# A nanobody against a fungal ribosomal protein/NADH dehydrogenase domain-containing protein

The starting design was a 119-residue nanobody (VHH) modelled against helices, strands and a loop of a ribosomal protein/NADH dehydrogenase domain-containing protein from Fungi incertae sedis. All structures and binding effects here were computed, not measured.

Target sequence: MSWKSLLSKNIKELRIQLSPAQTSAPGSNGIRDFILSNYKSIKAANPHLPVLIREAPGTEARAIARYAFGAERIISLENLTAAQVETQFKLLAETKPSSSEL

Starting nanobody: QLQLVESGGGLVQPGGSLRLSCEASGFRVRDNVVYWYRQAPGKQRELVAFITGGGFKAYADSVKGRFTISRDNAKNTVYLQMNSLRPEDTAIYYCAKDDIVGDRLIEYWGKGTPVTVSS

The predicted pose of the binder on its target:
């Protein structure tokens, strides 16, 4: 499925936040597994989309999509499995920003 | 010109350690994603670890807890510290970097450095 190429249709920058592996924060395990498996293919499908990954102790796992004019959408990834994380990114890629978000 | 040169491979006994180096030229490791792959005889090349420009590190399950990726921005070098080595870690180890040329993702690879773990 090529849902990955839809990410850059509207999204100008994708930021992913999670807890570091060494902090025993299992709520980030799913997004960490997703990144390992999918980072390269997402970059290949969206060569010009910045995908920024930031670890901070105590942060809940989340993704932030930035659209035109500074609009943002935030999705929670905390405690999701890698498969559930994939579903969330697919929804993010397939859902257009609303006019209130632009 | 983009170049990646691996070094530090060798012959080591099970349980031993090696530190691989990937010296980069033509780009800055602090601004790029650098990957370590390995390829065992008769097997497909597999991702071992990567480090992003922001410092995020990812590891394959088969090496998690034993291998550590790091970098030295001043030397423009990425390292793979391999501890508790096992015979199944025997492979040629490659570092790699992606670049964007127009609308295409182009991969750059080093020549590889062989690692043999055997008694």
């Amino acid at each position: 499925m090529s849902w990955k190429s839809l990410l850059s249709k509207n999204i100008k920058e994708l930021r992913i936040q999670l807890s570091p592996a060494q902090t025993s924060a299992p709520g980030s395990n799913g997004i960490r597994d997703f990144i390992l498996s999918n980072y390269k293919s997402i970059k290949a499908a969206n060569p010009h989309l910045p995908v920024l990954i930031r670890e901070a102790p105590g942060t809940e796992a989340r993704a932030i999509a930035r659209y035109a004019f500074g609009a943002e959408r935030i999705i929670s990834l905390e405690n999701l499995t890698a498969a559930q994380v994939e579903t969330q990114f697919k929804l993010l890629a397939e859902t257009k920003p609303s006019s209130s978000e632009l | 010109q983009l170049q990646l040169v691996e070094s530090g491979g060798g012959l080591v006994q099970p349980g031993g350690s090696l530190r691989l180096s990937c010296e980069a030229s033509g780009f800055r490791v602090r601004d790029n994603v650098v990957y370590w792959y390995r390829q065992a005889p008769g097997k497909q090349r597999e991702l071992v670890a990567f480090i992003t420009g922001g410092g995020f590190k990812a590891y394959a399950d088969s090496v998690k807890g034993r291998f550590t990726i790091s970098r030295d921005n001043a030397k423009n070098t990425v390292y793979l510290q391999m501890n508790s080595l096992r015979p199944e870690d025997t492979a040629i180890y490659y570092c790699a970097k992606d670049d964007i040329v127009g609308d295409r993702l182009i991969e750059y690879w080093g020549k590889g450095t062989p690692v043999t773990v055997s008694s």

Numbering runs sequentially along each chain and follows no antibody scheme. On the target's helical face, binder V33 and F50 lay against Y39, while binder Y35, Y37 and E107 met K40 through packing, a hydrogen bond and a salt bridge respectively. Binder F56 rested among target L18, I35, I53 and E55. In CDR3, I100 touched target P47, G102 and D103 hydrogen-bonded to target H48, and L105 leaned on target A44. Binder D61 sat near the like charge of target D33.

Each candidate was made from the best design so far, the incumbent, and compared with it.

## CDR3 near the target loop and CDR2 near the strands

The first candidate carried I to Q at position 100, in CDR3, and its predicted affinity worsened. Isoleucine had rested against target P47, whereas the glutamine variant could not be placed reliably. A polar amide is probably a poorer partner for the nonpolar proline ring.

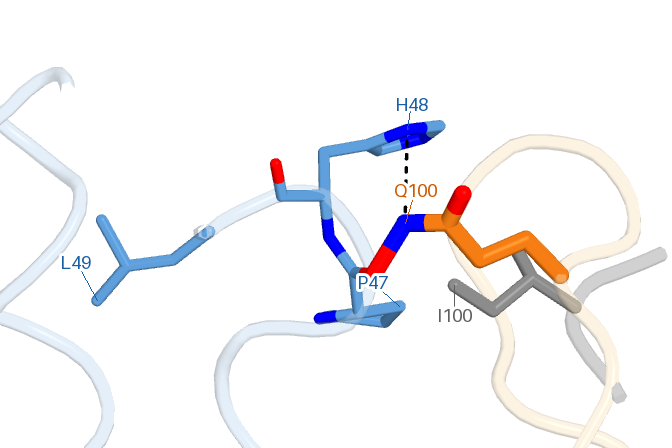
I to Q at position 100 beside target P47, H48 and L49, with the old side chain gray, the new one orange and target residues blue. Dashes in these pictures mark polar contacts in a single prediction; the description keeps to bonds found in a majority of the models.

There was reason to expect that G to E at position 54, in CDR2, made binding stronger. Glycine had made no consistent contact, but glutamate lay along target L52, I53 and R54 and hydrogen-bonded to the I53 backbone. Its methylene groups apparently supplied packing while its carboxylate found a donor on the strand. E54 was carried forward.

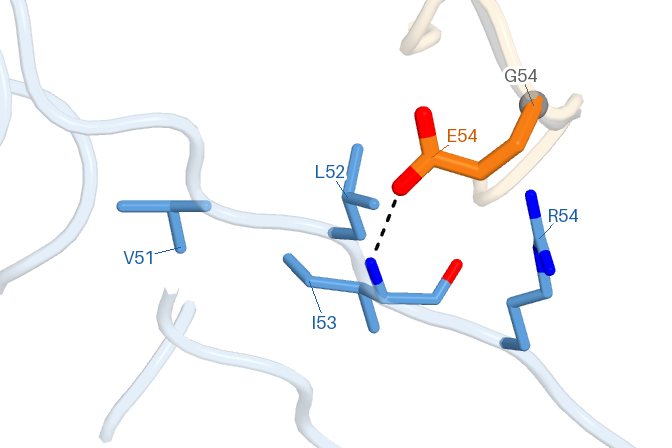
G to E at position 54, with target V51, L52, I53 and R54.

Introducing L to E at position 105, in CDR3, was predicted to lower binding sharply. Leucine had lain against target K43 and A44, and no dependable arrangement emerged with glutamate. Despite the nearby lysine, this spot may be too enclosed for a charge that needs water around it.

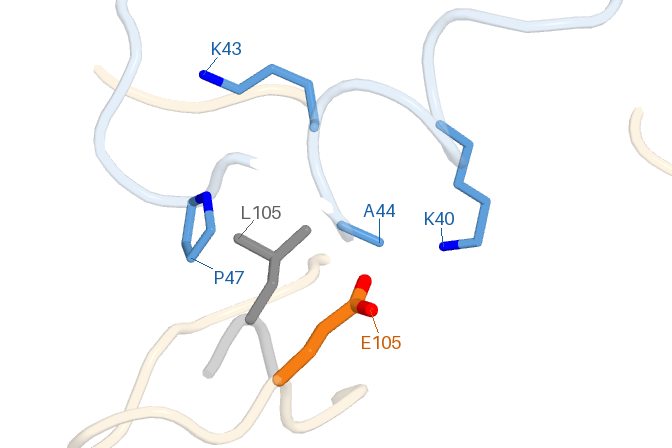
L to E at position 105, with target K40, K43, A44 and P47.

With T to I at position 52, in CDR2, computed affinity fell. Threonine had only grazed target Y39, while isoleucine pressed against Y39 and I53. Binder F50, A58 and D103 also gained contacts, with target I35, L36 and H48 respectively. However, binder E54 lost its packing against target L52 and I53 and its backbone hydrogen bond, which suggests that its hold on the strand was worth more than those gains.

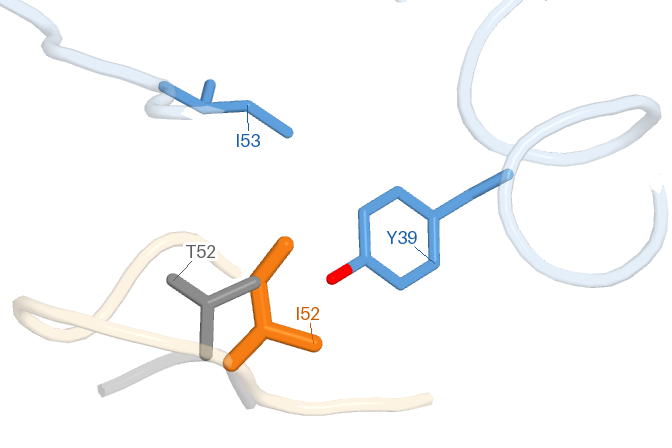
T to I at position 52, with target Y39 and I53.

F to N at position 56, in CDR2, was expected to make binding much weaker. The phenyl ring had nestled among target L18, I35, I53 and E55, and the asparagine variant had no trustworthy placement. A small polar side chain presumably could not cover this largely hydrophobic patch.

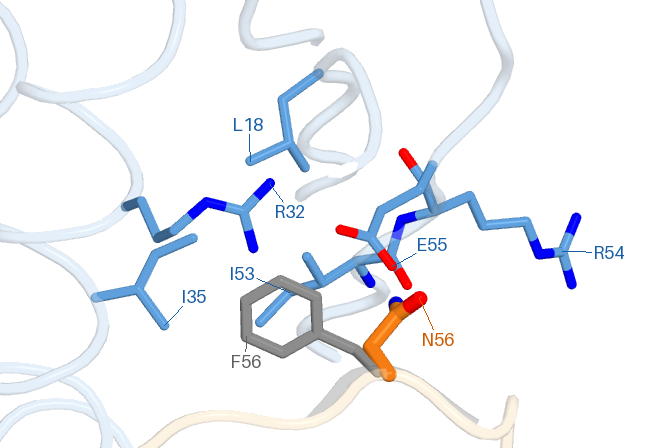
F to N at position 56, overlaid on the earlier design's pose, with target L18, R32, I35, I53, R54 and E55.

Introducing L to T at position 105 raised predicted binding. Leucine had touched target K43 and A44. Threonine gave up K43, stayed against A44 and hydrogen-bonded to its backbone. Elsewhere, binder Y37 and T52 settled against target K40 and Y39 respectively, and binder E107 lost its packing against K40. A small, neutral hydrogen-bond donor seemed to suit this helix end better than either leucine or glutamate. T105 joined E54 in the incumbent.

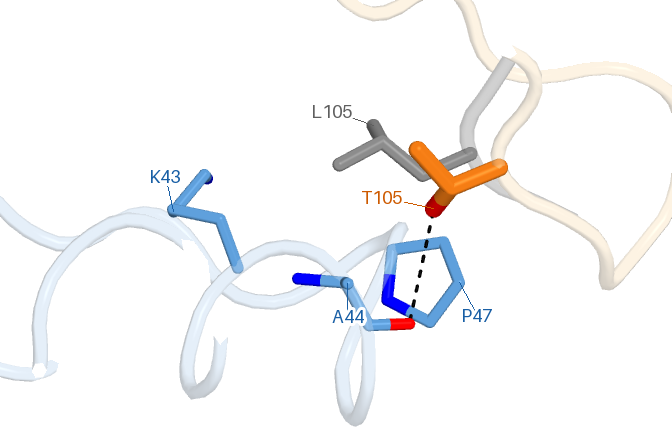
L to T at position 105, with target K43, A44 and P47.

For A to N at position 58, in CDR2, modelled affinity worsened. Alanine had just brushed target L36, while asparagine lay against it and hydrogen-bonded to the backbone of target R32. These added contacts did not explain the loss, although stripping water from an amide can cost more than a new bond repays.

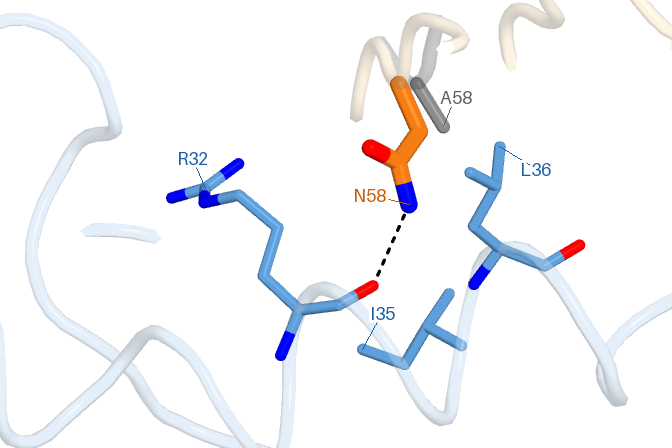
A to N at position 58, with target R32, I35 and L36.

There was reason to expect that I to P at position 100 left binding about as strong as before. Proline kept isoleucine's contact with target P47 and also reached H48. Taken with the glutamine result, this suggested that nonpolar character mattered more here than exact shape. The incumbent kept I100.

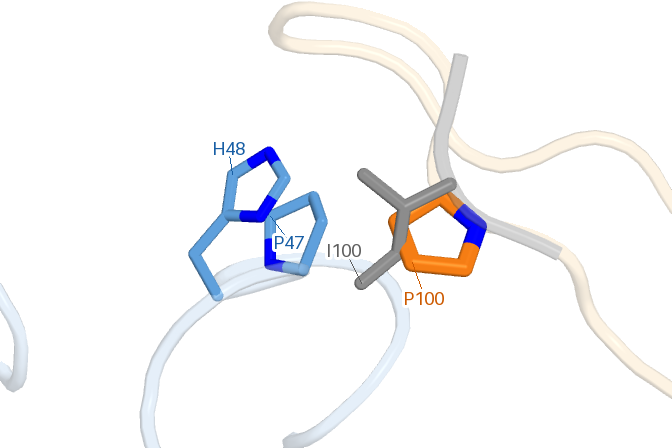
I to P at position 100, with target P47 and H48.

Introducing E to H at position 54 lowered computed binding. Glutamate's packing along target L52 and I53 and its backbone hydrogen bond gave way to a glancing contact with L52, and binder T52 came away from target Y39. The shorter, stiffer histidine apparently could not reach the strand in the same way.

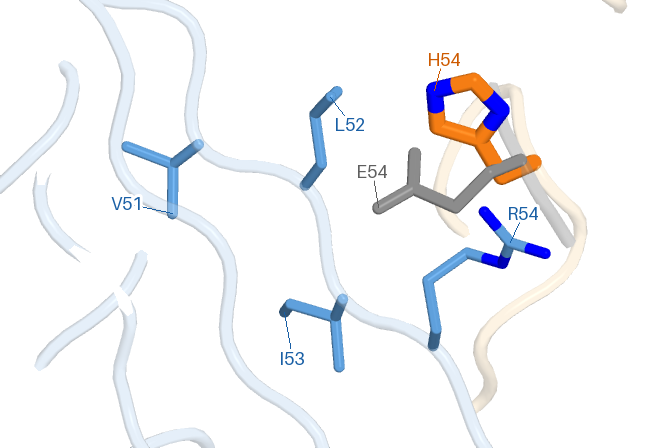
E to H at position 54, with target V51, L52, I53 and R54.

## The target's K40 helix and the nearby strand

The next candidate carried Y to R at position 35, in CDR1, and predicted affinity worsened greatly. Tyrosine had lain across target Y39 and K40, but the arginine variant could not be positioned with confidence. The replacement removed an aromatic surface and probably brought a positive charge close to the lysine.

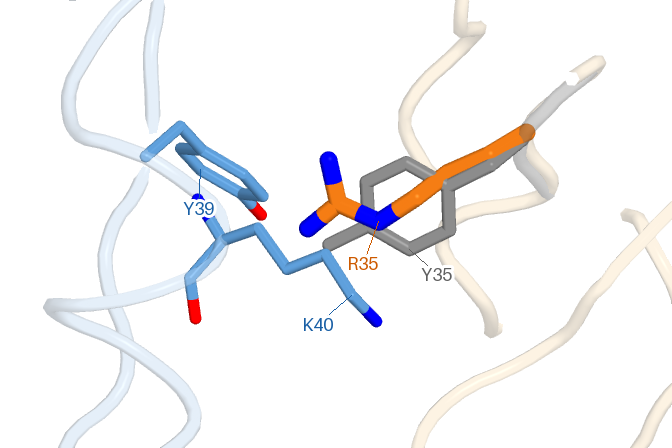
Y to R at position 35, overlaid on the earlier design's pose, with target Y39 and K40.

Y to Q at position 35 was also expected to make binding much weaker. The ring that had met target Y39 and K40 was gone, and the complex was again uncertain. Because glutamine is neutral, repulsion could not account for both results, and loss of the aromatic ring was the likelier common cause.

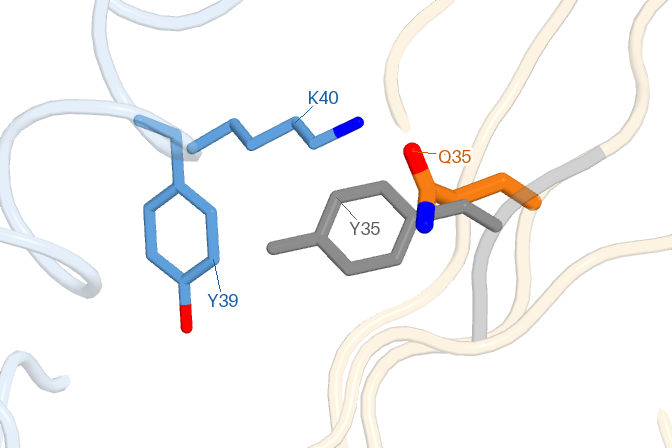
Y to Q at position 35, with target Y39 and K40.

Introducing D to Y at position 98, in CDR3, cut predicted binding severely. In the incumbent, aspartate formed a salt bridge with target K40. With tyrosine, no reliable binding geometry was found. The missing charge, the added bulk or both could have been responsible.

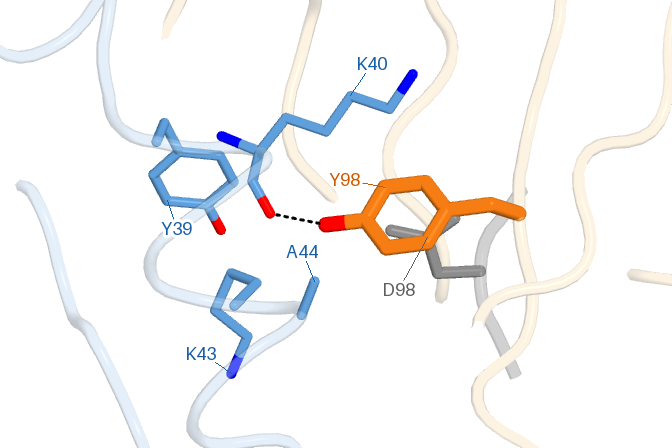
D to Y at position 98, with target Y39, K40, K43 and A44.

With E to W at position 54, computed affinity dropped steeply. Glutamate had fitted along target L52 and I53 and bonded to the I53 backbone, whereas the tryptophan variant's placement was unresolved. As glycine and histidine had also fared worse than glutamate, the strand appeared to prefer a slender, flexible side chain ending in a hydrogen-bond acceptor.

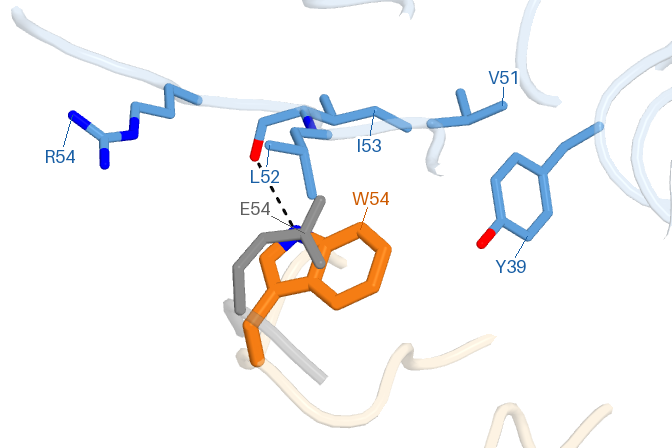
E to W at position 54, with target Y39, V51, L52, I53 and R54.

There was reason to expect that E to Q at position 107, in CDR3, made binding far weaker. The salt bridge to target K40 became an ordinary hydrogen bond. Binder Y35 also lost its contact with K40, although binder E54 gained one with target R54. Since glutamine is nearly the same size as glutamate, the negative charge was probably what mattered, perhaps partly by holding the lysine against binder Y35.

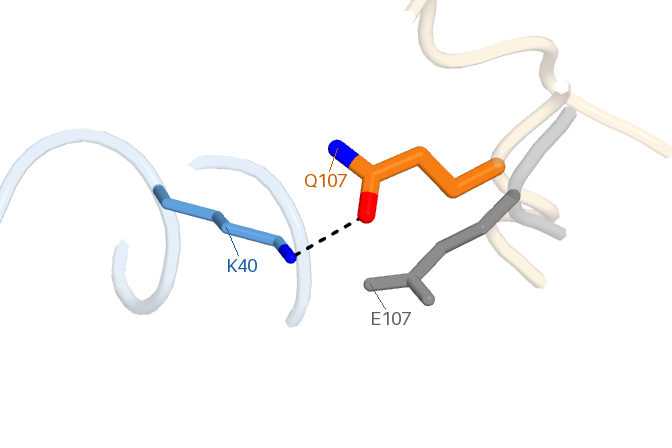
E to Q at position 107, with target K40.

## The rim and center of the interface

Introducing Y to R at position 59, in CDR2, was predicted to lower binding greatly. Tyrosine had only skimmed target L36, and arginine made similarly faint contact with target A21 and L36. Such marginal contacts did not explain so large a loss.

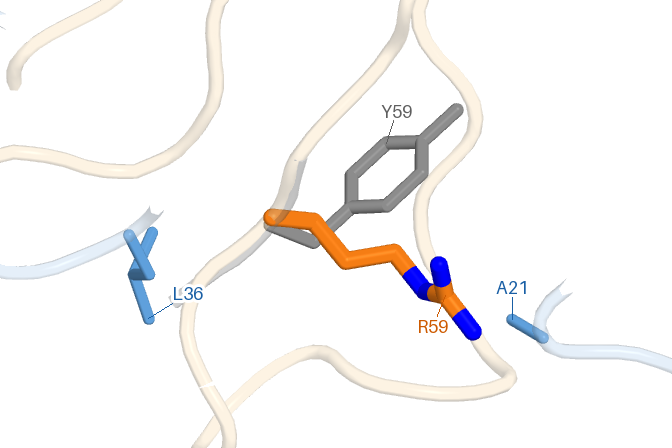
Y to R at position 59, with target A21 and L36.

For D to E at position 98, modelled affinity worsened sharply. Aspartate had paired with target K40, and although glutamate kept the charge, it yielded no convincing complex. Both replacements tried here were larger than aspartate, so the site may have room only for a short side chain.

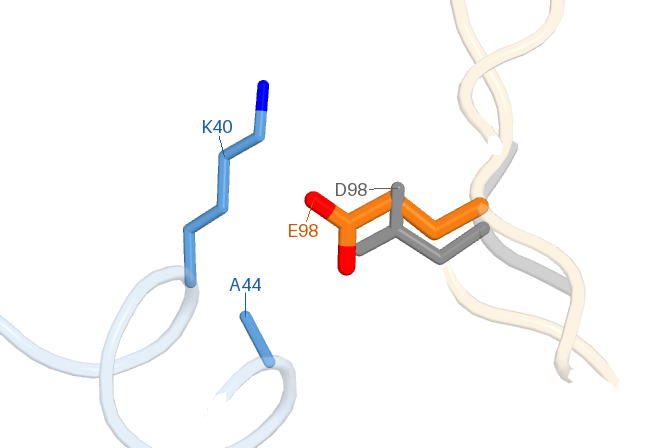
D to E at position 98, with target K40 and A44.

D to T at position 103, in CDR3, was expected to make binding weaker. The incumbent's aspartate lightly touched target P47 and H48, while threonine brushed only P47. Binder E54 also lost its packing against target I53, so part of the cost may have come from a small shift across the interface.

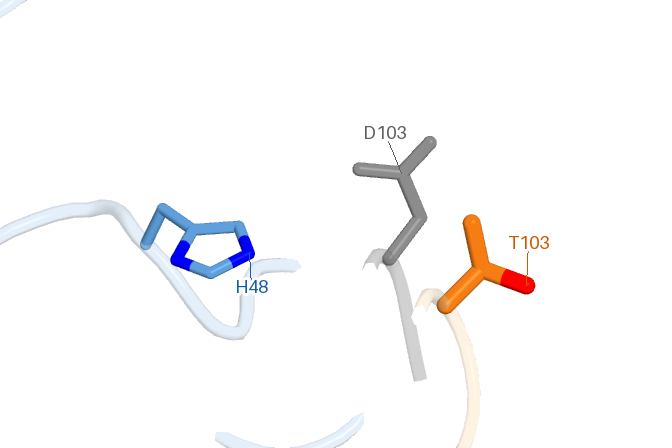
D to T at position 103, with target H48.

Introducing V to T at position 33, in CDR1, raised predicted binding. Valine had rested against target Y39, and threonine kept that contact while adding a hydrogen bond to the same residue. The two side chains have nearly the same branched shape, which probably let the hydroxyl find a partner without disturbing the fit. T33 was carried forward.

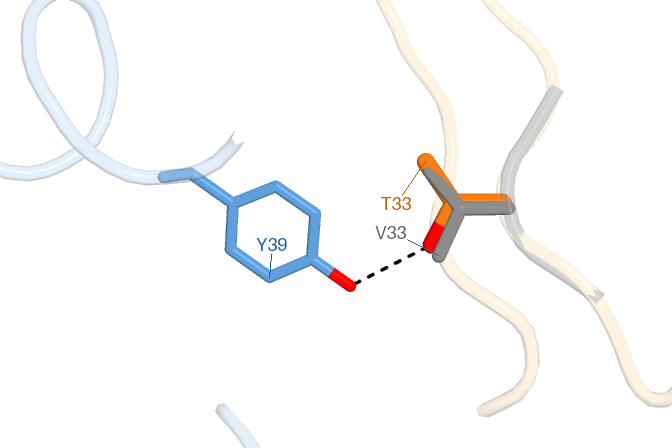
V to T at position 33, with target Y39.

With F to W at position 56, computed affinity worsened greatly. Tryptophan still lay against target I35, I53 and E55 and added a hydrogen bond to E55, but it lost phenylalanine's contact with target L18. Binder E54 also stopped packing against target I53. Together with the asparagine result, this suggested a patch that fitted a phenyl ring closely.

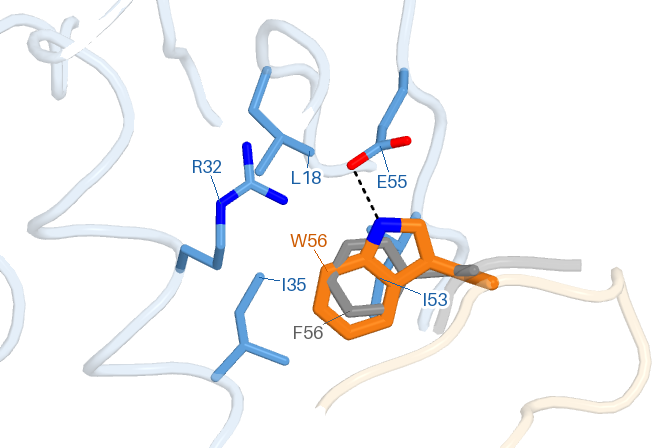
F to W at position 56, with target L18, R32, I35, I53 and E55.

## The whole interface

The best design combined G to E at position 54, L to T at position 105 and V to T at position 33. It was predicted to bind far better than the starting design, and its interface was modelled with confidence.

Final nanobody: QLQLVESGGGLVQPGGSLRLSCEASGFRVRDNTVYWYRQAPGKQRELVAFITGEGFKAYADSVKGRFTISRDNAKNTVYLQMNSLRPEDTAIYYCAKDDIVGDRTIEYWGKGTPVTVSS

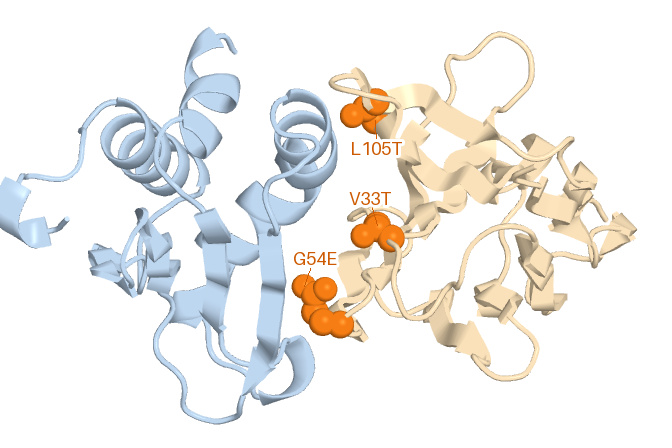
The final complex, with the target pale blue, the binder pale orange and side chains that differ from the start as orange spheres.

Along the target's strands, the predictions favored phenylalanine at binder position 56 for the hydrophobic patch and glutamate at 54 for the backbone of target I53. Around target K40, they favored tyrosine at binder position 35, a short aspartate at 98 and a charged glutamate at 107. Threonine suited binder positions 33 and 105, where it combined packing with a hydrogen bond to target Y39 and the A44 backbone respectively. At binder position 100, either isoleucine or proline gave target P47 a nonpolar partner.

The predictions disfavored removing the aromatic rings at binder positions 35 and 56, neutralizing 107, placing an acid at 105, and adding bulk at 52, 56 or 98 or a ring at 54. They also preferred binder A58, Y59 and D103 to the replacements tried, despite their light contacts. Extra contacts alone were a poor guide, since the favored replacements each added a hydrogen bond while largely preserving the surrounding fit.